The target was restriction endonuclease subunit S from Escherichia coli, possibly one domain of it. Residues are numbered sequentially along each chain.

Target sequence: MQILNRFLTAEIRSLFPSEFEETELGWVPKGWKEGTLPEIAFINSTSWTNKNQPDYINYVDLSNAKDGRIYSIEKLSFNDAPSRARRILKKDDLIFGLVRPANRSFAYVHVDGLTGSTGFAVIRAQKTIYKNFIYYFVTYDKNIEELARIADGGAYPAIKPDDICTLPLIIP

Starting nanobody, the first baseline: EVQLVESGGGLVQTGDSLRLSCAASGSTFIPFPMAWFRQAPGKQRELVARVFISGETGYADFAKVRFTISRDTAKQTVYLQMSSLRPEDTAVYYCAVLDRGTLYWGQGTQVTVSS

In silico complex, binder last:
Amino acid sequence: MQILNRFLTAEIRSLFPSEFEETELGWVPKGWKEGTLPEIAFINSTSWTNKNQPDYINYVDLSNAKDGRIYSIEKLSFNDAPSRARRILKKDDLIFGLVRPANRSFAYVHVDGLTGSTGFAVIRAQKTIYKNFIYYFVTYDKNIEELARIADGGAYPAIKPDDICTLPLIIP
Amino acid sequence: EVQLVESGGGLVQTGDSLRLSCAASGSTFIPFPMAWFRQAPGKQRELVARVFISGETGYADFAKVRFTISRDTAKQTVYLQMSSLRPEDTAVYYCAVLDRGTLYWGQGTQVTVSS
């Protein structure tokens, strides 16, 4: 049985539908099908490297994201930044905390120019039409409960980004 | 549990404007999408407008020229600005939010547009 049947009830689908049937602004999906998150999202695709280090970053730590919001952003020189301050964030990214998923350390990114902790999975829509659905899918309570269950299976209560990719999904 | 309180309904004349408000409480989450629906007597409840976490908005065809949805995320409040009101806009207007997979509804606010 697909977990998404309850997520995508008729009422919930009415909140999304016109963006999926596309006009001159995009494509027209014939119907929904089973798939996985990497078919519609890039995950952890851009990071600062030894060759691309900026002088300064606007840093979001794991503790500063919760329930869809970023609460604090700290400007740091790159040389003073924690070693995990490496994920390049873009507007419309979902950042999802990998440690203790039940803590709901996730946020929607509303501006370019931020840097996130490697304690986040950075989930970026491959097309603009997927961005709102990706947020609802990944932050749906039953999916977070499943990720928390996976995290509890280890000595440290964390998941890997690939664990998010195992969640059952119906995509457009 | 999310609780929703609508306000701003009332009796107005054709051509008037009216602003509805909906405040969400009882959750630390930012509910999304937040939406307005309406139900006229003897009719099914229908979507009017919605706003997603991204800030993107969407409208039913009847609303897209005359109505504007907006939100104040800090106050967890969504607004519906209605302009050029017509008698056929008479309905109970409901706020709705999708929060953690559950669609929550307010009690509704009556809008009556006289000719």

Every structure and outcome described here was computed; none was measured in an experiment.

## Phe52 to Met

Phe52 to Met binding outlook: likely strongly negative, so the starting design stayed the baseline. Phe52, in CDR2, had packed against the target's Leu15, Phe16, Asn132 and Tyr136. The mutant's placement was too uncertain to give Met52 any contacts. Losing an aromatic ring among these largely hydrophobic neighbors may have mattered.

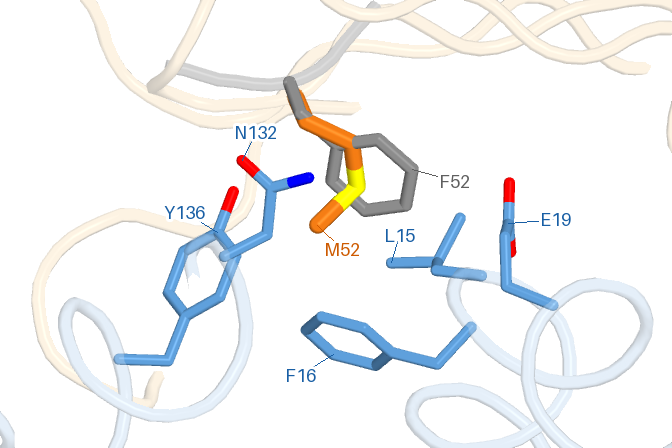
Phe52 to Met laid onto the earlier pose, with the old side chain gray, the new one orange and target residues, including Leu15, Phe16 and Tyr136, blue. Each close-up shows one of several predicted models, with close polar atoms joined by dashes; the text goes by what most predictions agree on, which may be fewer bonds.

## Ala35 to Leu

Here is the call for Ala35 to Leu: binding was predicted to be down, and the baseline was kept. Ala35, in CDR1, had made only marginal contact with target Leu15, whereas Leu35 packed firmly against it. Elsewhere in CDR1, Phe29 lost Asp67, Ile30 lost Arg69 and Phe32 lost its backbone hydrogen bond to Tyr136, while Pro31 gained Asp67. The larger side chain probably gained less locally than the loop gave up.

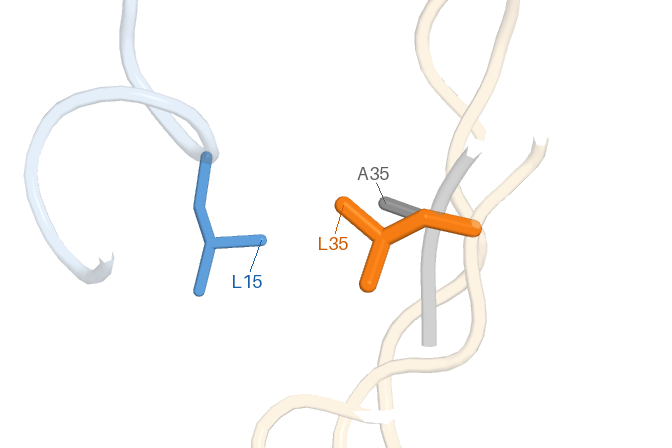
Ala35 to Leu beside target Leu15.

## Leu98 to Lys

In this binder, Leu98 to Lys was predicted to reduce binding severely, leaving the baseline unchanged. Leu98, in CDR3, had nestled against the target's Ile12, Leu15 and Tyr136. No dependable position emerged for Lys98. A likely reason is that a charged side chain suited this greasy contact poorly.

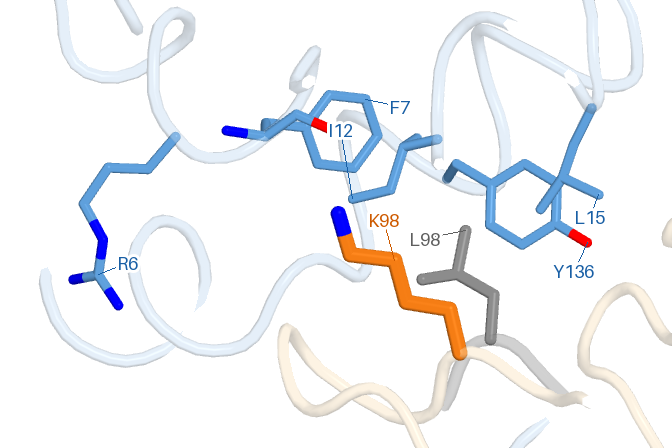
Leu98 to Lys laid onto the earlier pose, near target Ile12, Leu15 and Tyr136.

## Ser54 to Arg

It is Ser54 to Arg whose consequences for binding are reported here: by prediction, binding worsened greatly. The baseline did not move. Ser54, in CDR2, had touched target Tyr108 and hydrogen-bonded to Asn132. Arg54 had no trustworthy modelled contacts. Its bulk and positive charge, with Lys131 nearby on the target, plausibly disfavored it.

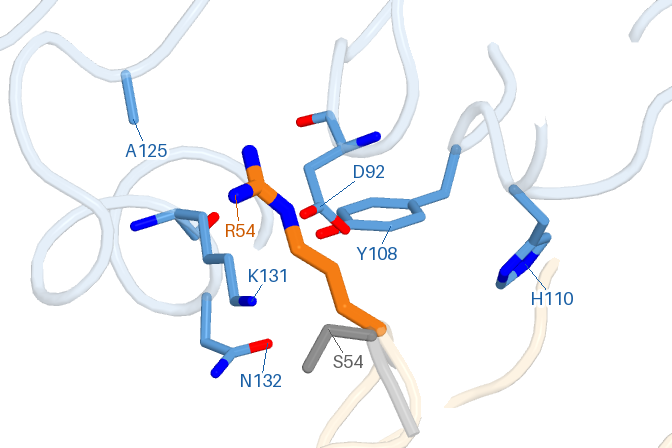
Ser54 to Arg laid onto the earlier pose, near target Tyr108, Lys131 and Asn132.

## Ile30 to Asn, Ile53 to Phe, Leu103 to Phe

Once these three substitutions were made, the binder was predicted to grip the target more loosely than the baseline, which therefore remained. Ile30 in CDR1 had packed on target Arg69, Ile53 in CDR2 on Tyr108 and Tyr135, and Leu103 in CDR3 on Glu11. The new contacts could not be resolved with confidence, and the combined result could not be assigned to any one substitution.

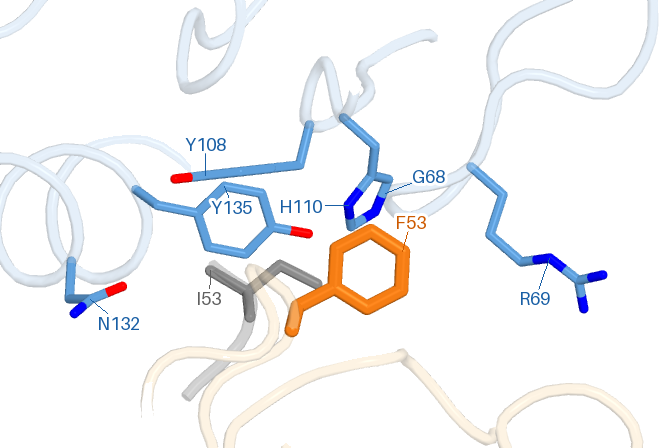
Ile53 to Phe, with target Tyr108 and Tyr135 among the residues drawn.

## Thr28 to Ser, Phe32 to Leu, Ser54 to Pro

Binding outlook for this trio: likely strongly negative. The baseline was retained. In CDR1, Thr28 had brushed target Asp67, while Phe32 had packed on Tyr136 and hydrogen-bonded to it through its own backbone. In CDR2, Ser54 had contacted Tyr108 and Asn132. The mutant's pose was unreliable. Pro54 could no longer offer a side-chain hydroxyl to Asn132, a possible contributor, but the three effects were not separated.

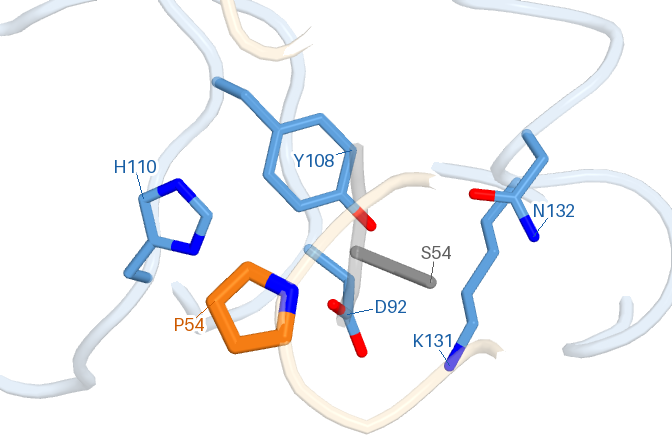
Ser54 to Pro laid onto the earlier pose, near target Tyr108 and Asn132.

## Phe29 to Leu

Here is the call for Phe29 to Leu: binding was predicted to be roughly flat, so the baseline was not replaced. Phe29, in CDR1, had packed on target Asp67; Leu29 held no lasting contact. Phe32 also lost its interactions with Tyr136, and Arg50 its salt bridge with Glu19, while Phe37 gained Glu11. Those losses would suggest a decline, so the contacts did not explain the level result.

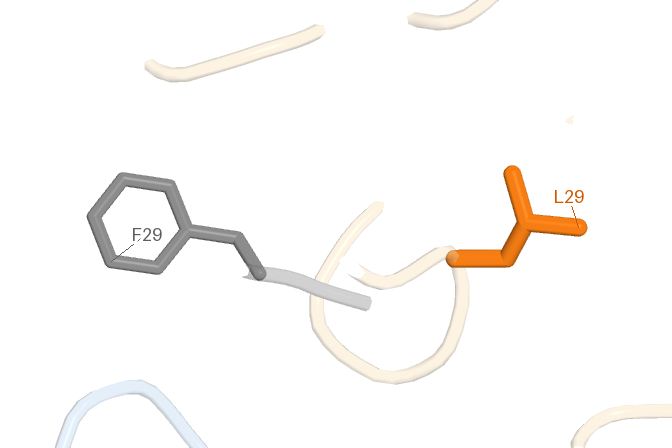
Phe29 to Leu, the old binder laid onto the new pose, with no target residue close enough to be drawn.

## Pro33 to Trp

In this binder, Pro33 to Trp was predicted to boost binding, and this mutant became the new baseline. Pro33, in CDR1, had packed on target Leu15 and Tyr136; Trp33 kept Leu15 only. Phe32 gained Asn132, and Ile53 gained a backbone hydrogen bond to His110. In exchange, Phe32 lost its backbone hydrogen bond to Tyr136, Arg50 its salt bridge with Glu19, and Phe52 its contact with Phe16. Trp's larger aromatic surface against Leu15 may have helped outweigh these losses.

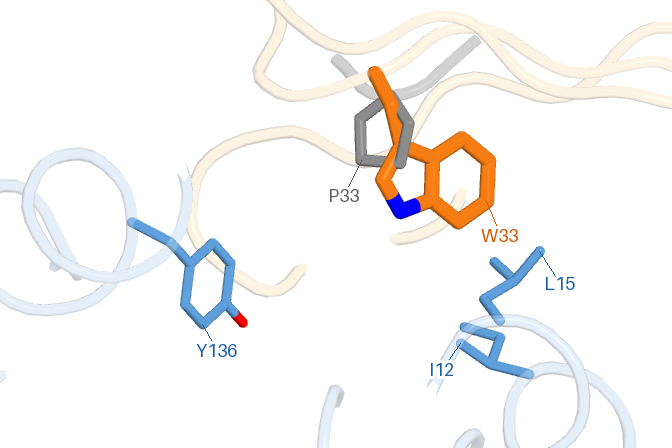
Pro33 to Trp, with target Ile12, Leu15 and Tyr136.

## Phe32 to Arg

It is Phe32 to Arg whose consequences for binding are reported here: binding was predicted to worsen greatly, and the Trp33 baseline stood. Phe32, in CDR1, had packed on target Asn132 and Tyr136. Arg32 could not be placed reliably. Replacing an aromatic ring with a charged chain probably cost the packing against Tyr136.

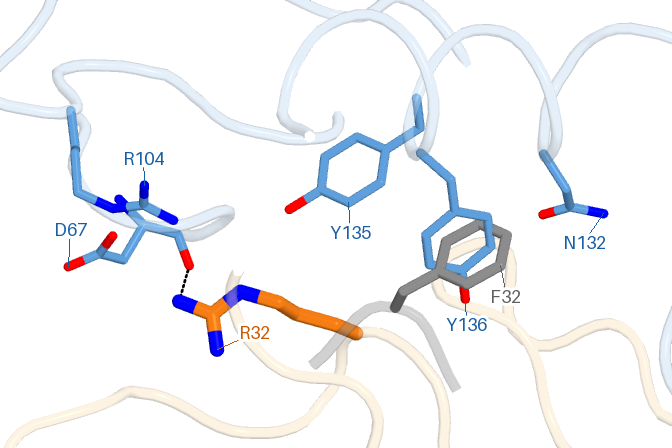
Phe32 to Arg, with target Asn132, Tyr135 and Tyr136 among the residues drawn.

## Ser54 to Phe

Once Ser54 to Phe was made, the binder was predicted to grip the target more loosely than the baseline, which was left in place. Ser54 had contacted target Tyr108 and Lys131 and hydrogen-bonded to Asn132. The mutant settled in a different pose, where Phe54 lay against Trp32, Ile129, Tyr130, Phe133 and Pro172 of the target. The large hydrophobic ring may have favored that greasier patch over the original site.

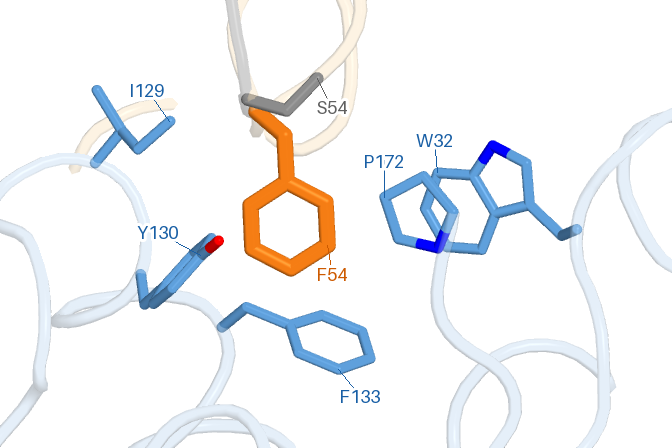
Ser54 to Phe, the old binder laid onto the new pose, near target Trp32, Ile129, Tyr130, Phe133 and Pro172.

## Gly101 to Thr

Gly101 to Thr binding outlook: likely negative, with no change of baseline. Gly101, in CDR3, had sat at the margin of target Tyr136 and Tyr140. In the mutant the pose shifted and Thr101 packed on Phe7. Arg50 regained its salt bridge with Glu19, but Arg100 lost contact with Arg104 and Asp141. Perhaps the added side chain was too bulky for the original arrangement.

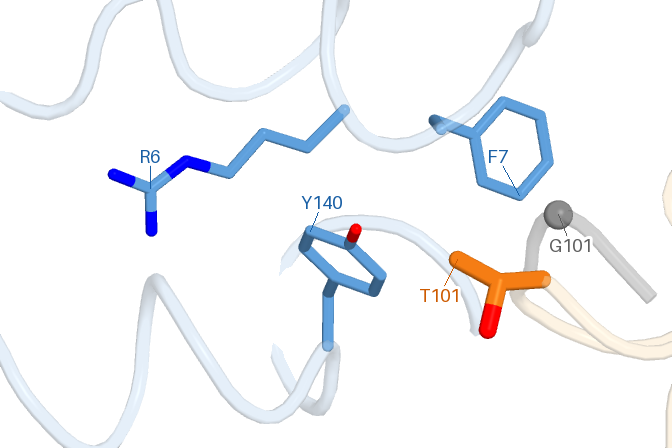
Gly101 to Thr, the old binder laid onto the new pose, near target Arg6, Phe7 and Tyr140.

## Phe29 to Met, Ser54 to Asn, Thr102 to Asp

Here is the call for this trio: binding was predicted to be far down, and the baseline held its place. Phe29 had packed on target Asp67, Ser54 had contacted Tyr108, Lys131 and Asn132, and Thr102 in CDR3 had no lasting contact. No new contact could be trusted, and nothing in the mutant showed which substitution did the damage.

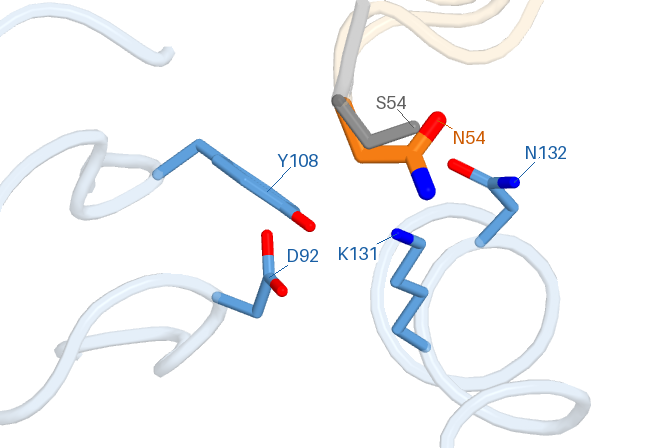
Ser54 to Asn laid onto the earlier pose, near target Tyr108, Lys131 and Asn132.

## Arg100 to Gly

In this binder, Arg100 to Gly was predicted to boost binding by a large margin, so the mutant became the new baseline. Arg100, in CDR3, had packed on target Arg104 and Asp141, with its positive charge close to that of Arg104. Gly100 instead formed a backbone-to-backbone hydrogen bond with Asp141, and Trp33 gained Phe16. Relief from the like-charge clash was a probable reason.

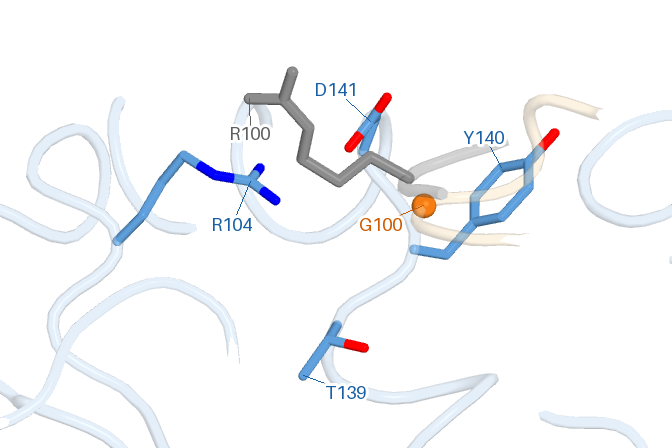
Arg100 to Gly, with target Arg104, Thr139, Tyr140 and Asp141.

## Thr28 to Asn, Ile30 to Leu, Arg50 to Ser

It is this trio whose consequences for binding are reported here: binding was predicted to improve, and all three substitutions joined the baseline. In CDR1, Thr28 had hydrogen-bonded to target Tyr71; Asn28 hydrogen-bonded to Arg69 instead. Leu30 kept the backbone hydrogen bond with Asp67 and the packing on Gly68, but not Ile30's contact with Arg69. In CDR2, neither Arg50 nor Ser50 held a steady contact. The gain belonged to the set, with no single source identified.

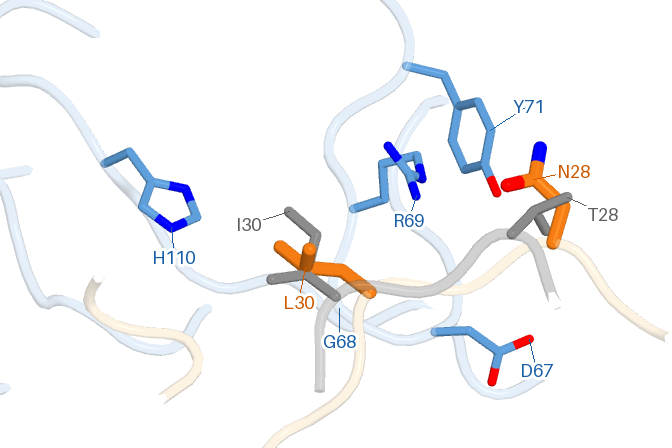
Thr28 to Asn and Ile30 to Leu, with target Asp67, Gly68, Arg69, Tyr71 and His110.

## Ile53 to Val, Ser54 to Val, Leu98 to Gly

Once these three substitutions were made, the binder was predicted to grip the target far more loosely than the baseline, which survived intact. Ile53 had packed on target Tyr108 and Tyr135 and hydrogen-bonded to His110 through its backbone; Ser54 had contacted Tyr108, Lys131 and Asn132; Leu98 had packed on Tyr136. The mutant's pose was unreliable. All three trimmed or altered useful side chains, so their shares of the loss remained unknown.

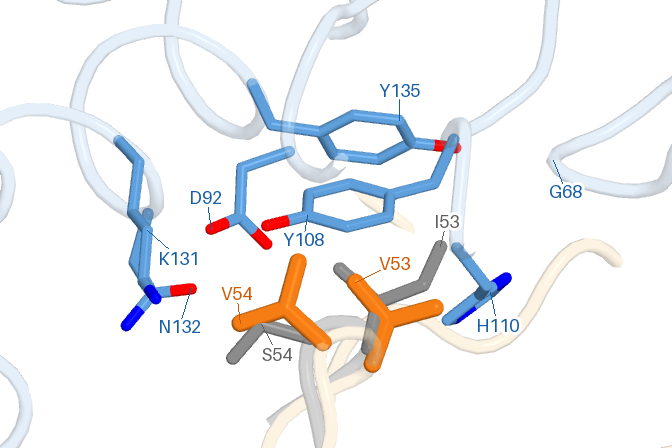
Ile53 to Val and Ser54 to Val laid onto the earlier pose, near target Tyr108, His110, Lys131, Asn132 and Tyr135.

## Asn28 to Thr, Trp33 to Leu, Gly100 to Glu

Binding outlook for this trio: likely strongly negative, and the baseline was not displaced. Thr28 lost Asn28's hydrogen bond to target Arg69. Leu33 still packed on Leu15, without Trp's aromatic surface. Glu100 formed a salt bridge with Arg104 but brought its negative charge near Asp141, a possible penalty. The separate contributions could not be told apart.

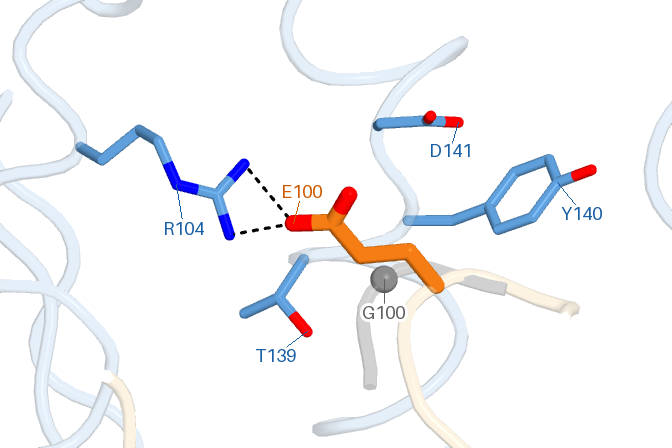
Gly100 to Glu, with target Arg104, Thr139, Tyr140 and Asp141.

## The final design

The best design carried Thr28 to Asn, Ile30 to Leu, Pro33 to Trp, Arg50 to Ser and Arg100 to Gly, and was predicted to bind far better than the start.

Final sequence: EVQLVESGGGLVQTGDSLRLSCAASGSNFLPFWMAWFRQAPGKQRELVASVFISGETGYADFAKVRFTISRDTAKQTVYLQMSSLRPEDTAVYYCAVLDGGTLYWGQGTQVTVSS

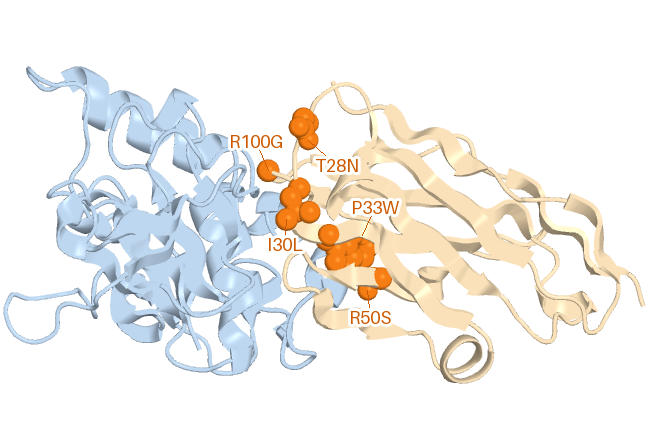
The whole final complex, with the target pale blue, the binder pale orange and the side chains changed from the start as orange spheres.

## What this target wants from a binder

The predictions favored hydrophobic side chains facing the target's Leu15, Asn132 and Tyr136: Phe32, Trp33, Phe52 and Leu98. Charge at 32 or 98 was strongly disfavored, as was Met at 52. At 33, Trp outperformed Pro; Leu was tried only within a losing trio.

Position 54 favored Ser, which reached Tyr108, Lys131 and Asn132. Arg and Phe each fared worse alone, while Pro, Asn and Val failed only in combinations, so their own effects stayed uncertain. Ile53 likewise looked worth keeping, though Phe and Val there were never isolated.

Along Asp67 to Arg69, Asn28 and Leu30 suited the interface as part of a winning set. Phe29 tolerated Leu with little predicted change.

Near Arg104 and Asp141, position 100 favored uncharged Gly: Arg was clearly worse, and Glu failed alongside other changes. Added bulk at Ala35 or Gly101 was best avoided. Glu56 was never varied, but its computed salt bridge with Lys131 and hydrogen bond to Asn132 argued for keeping it.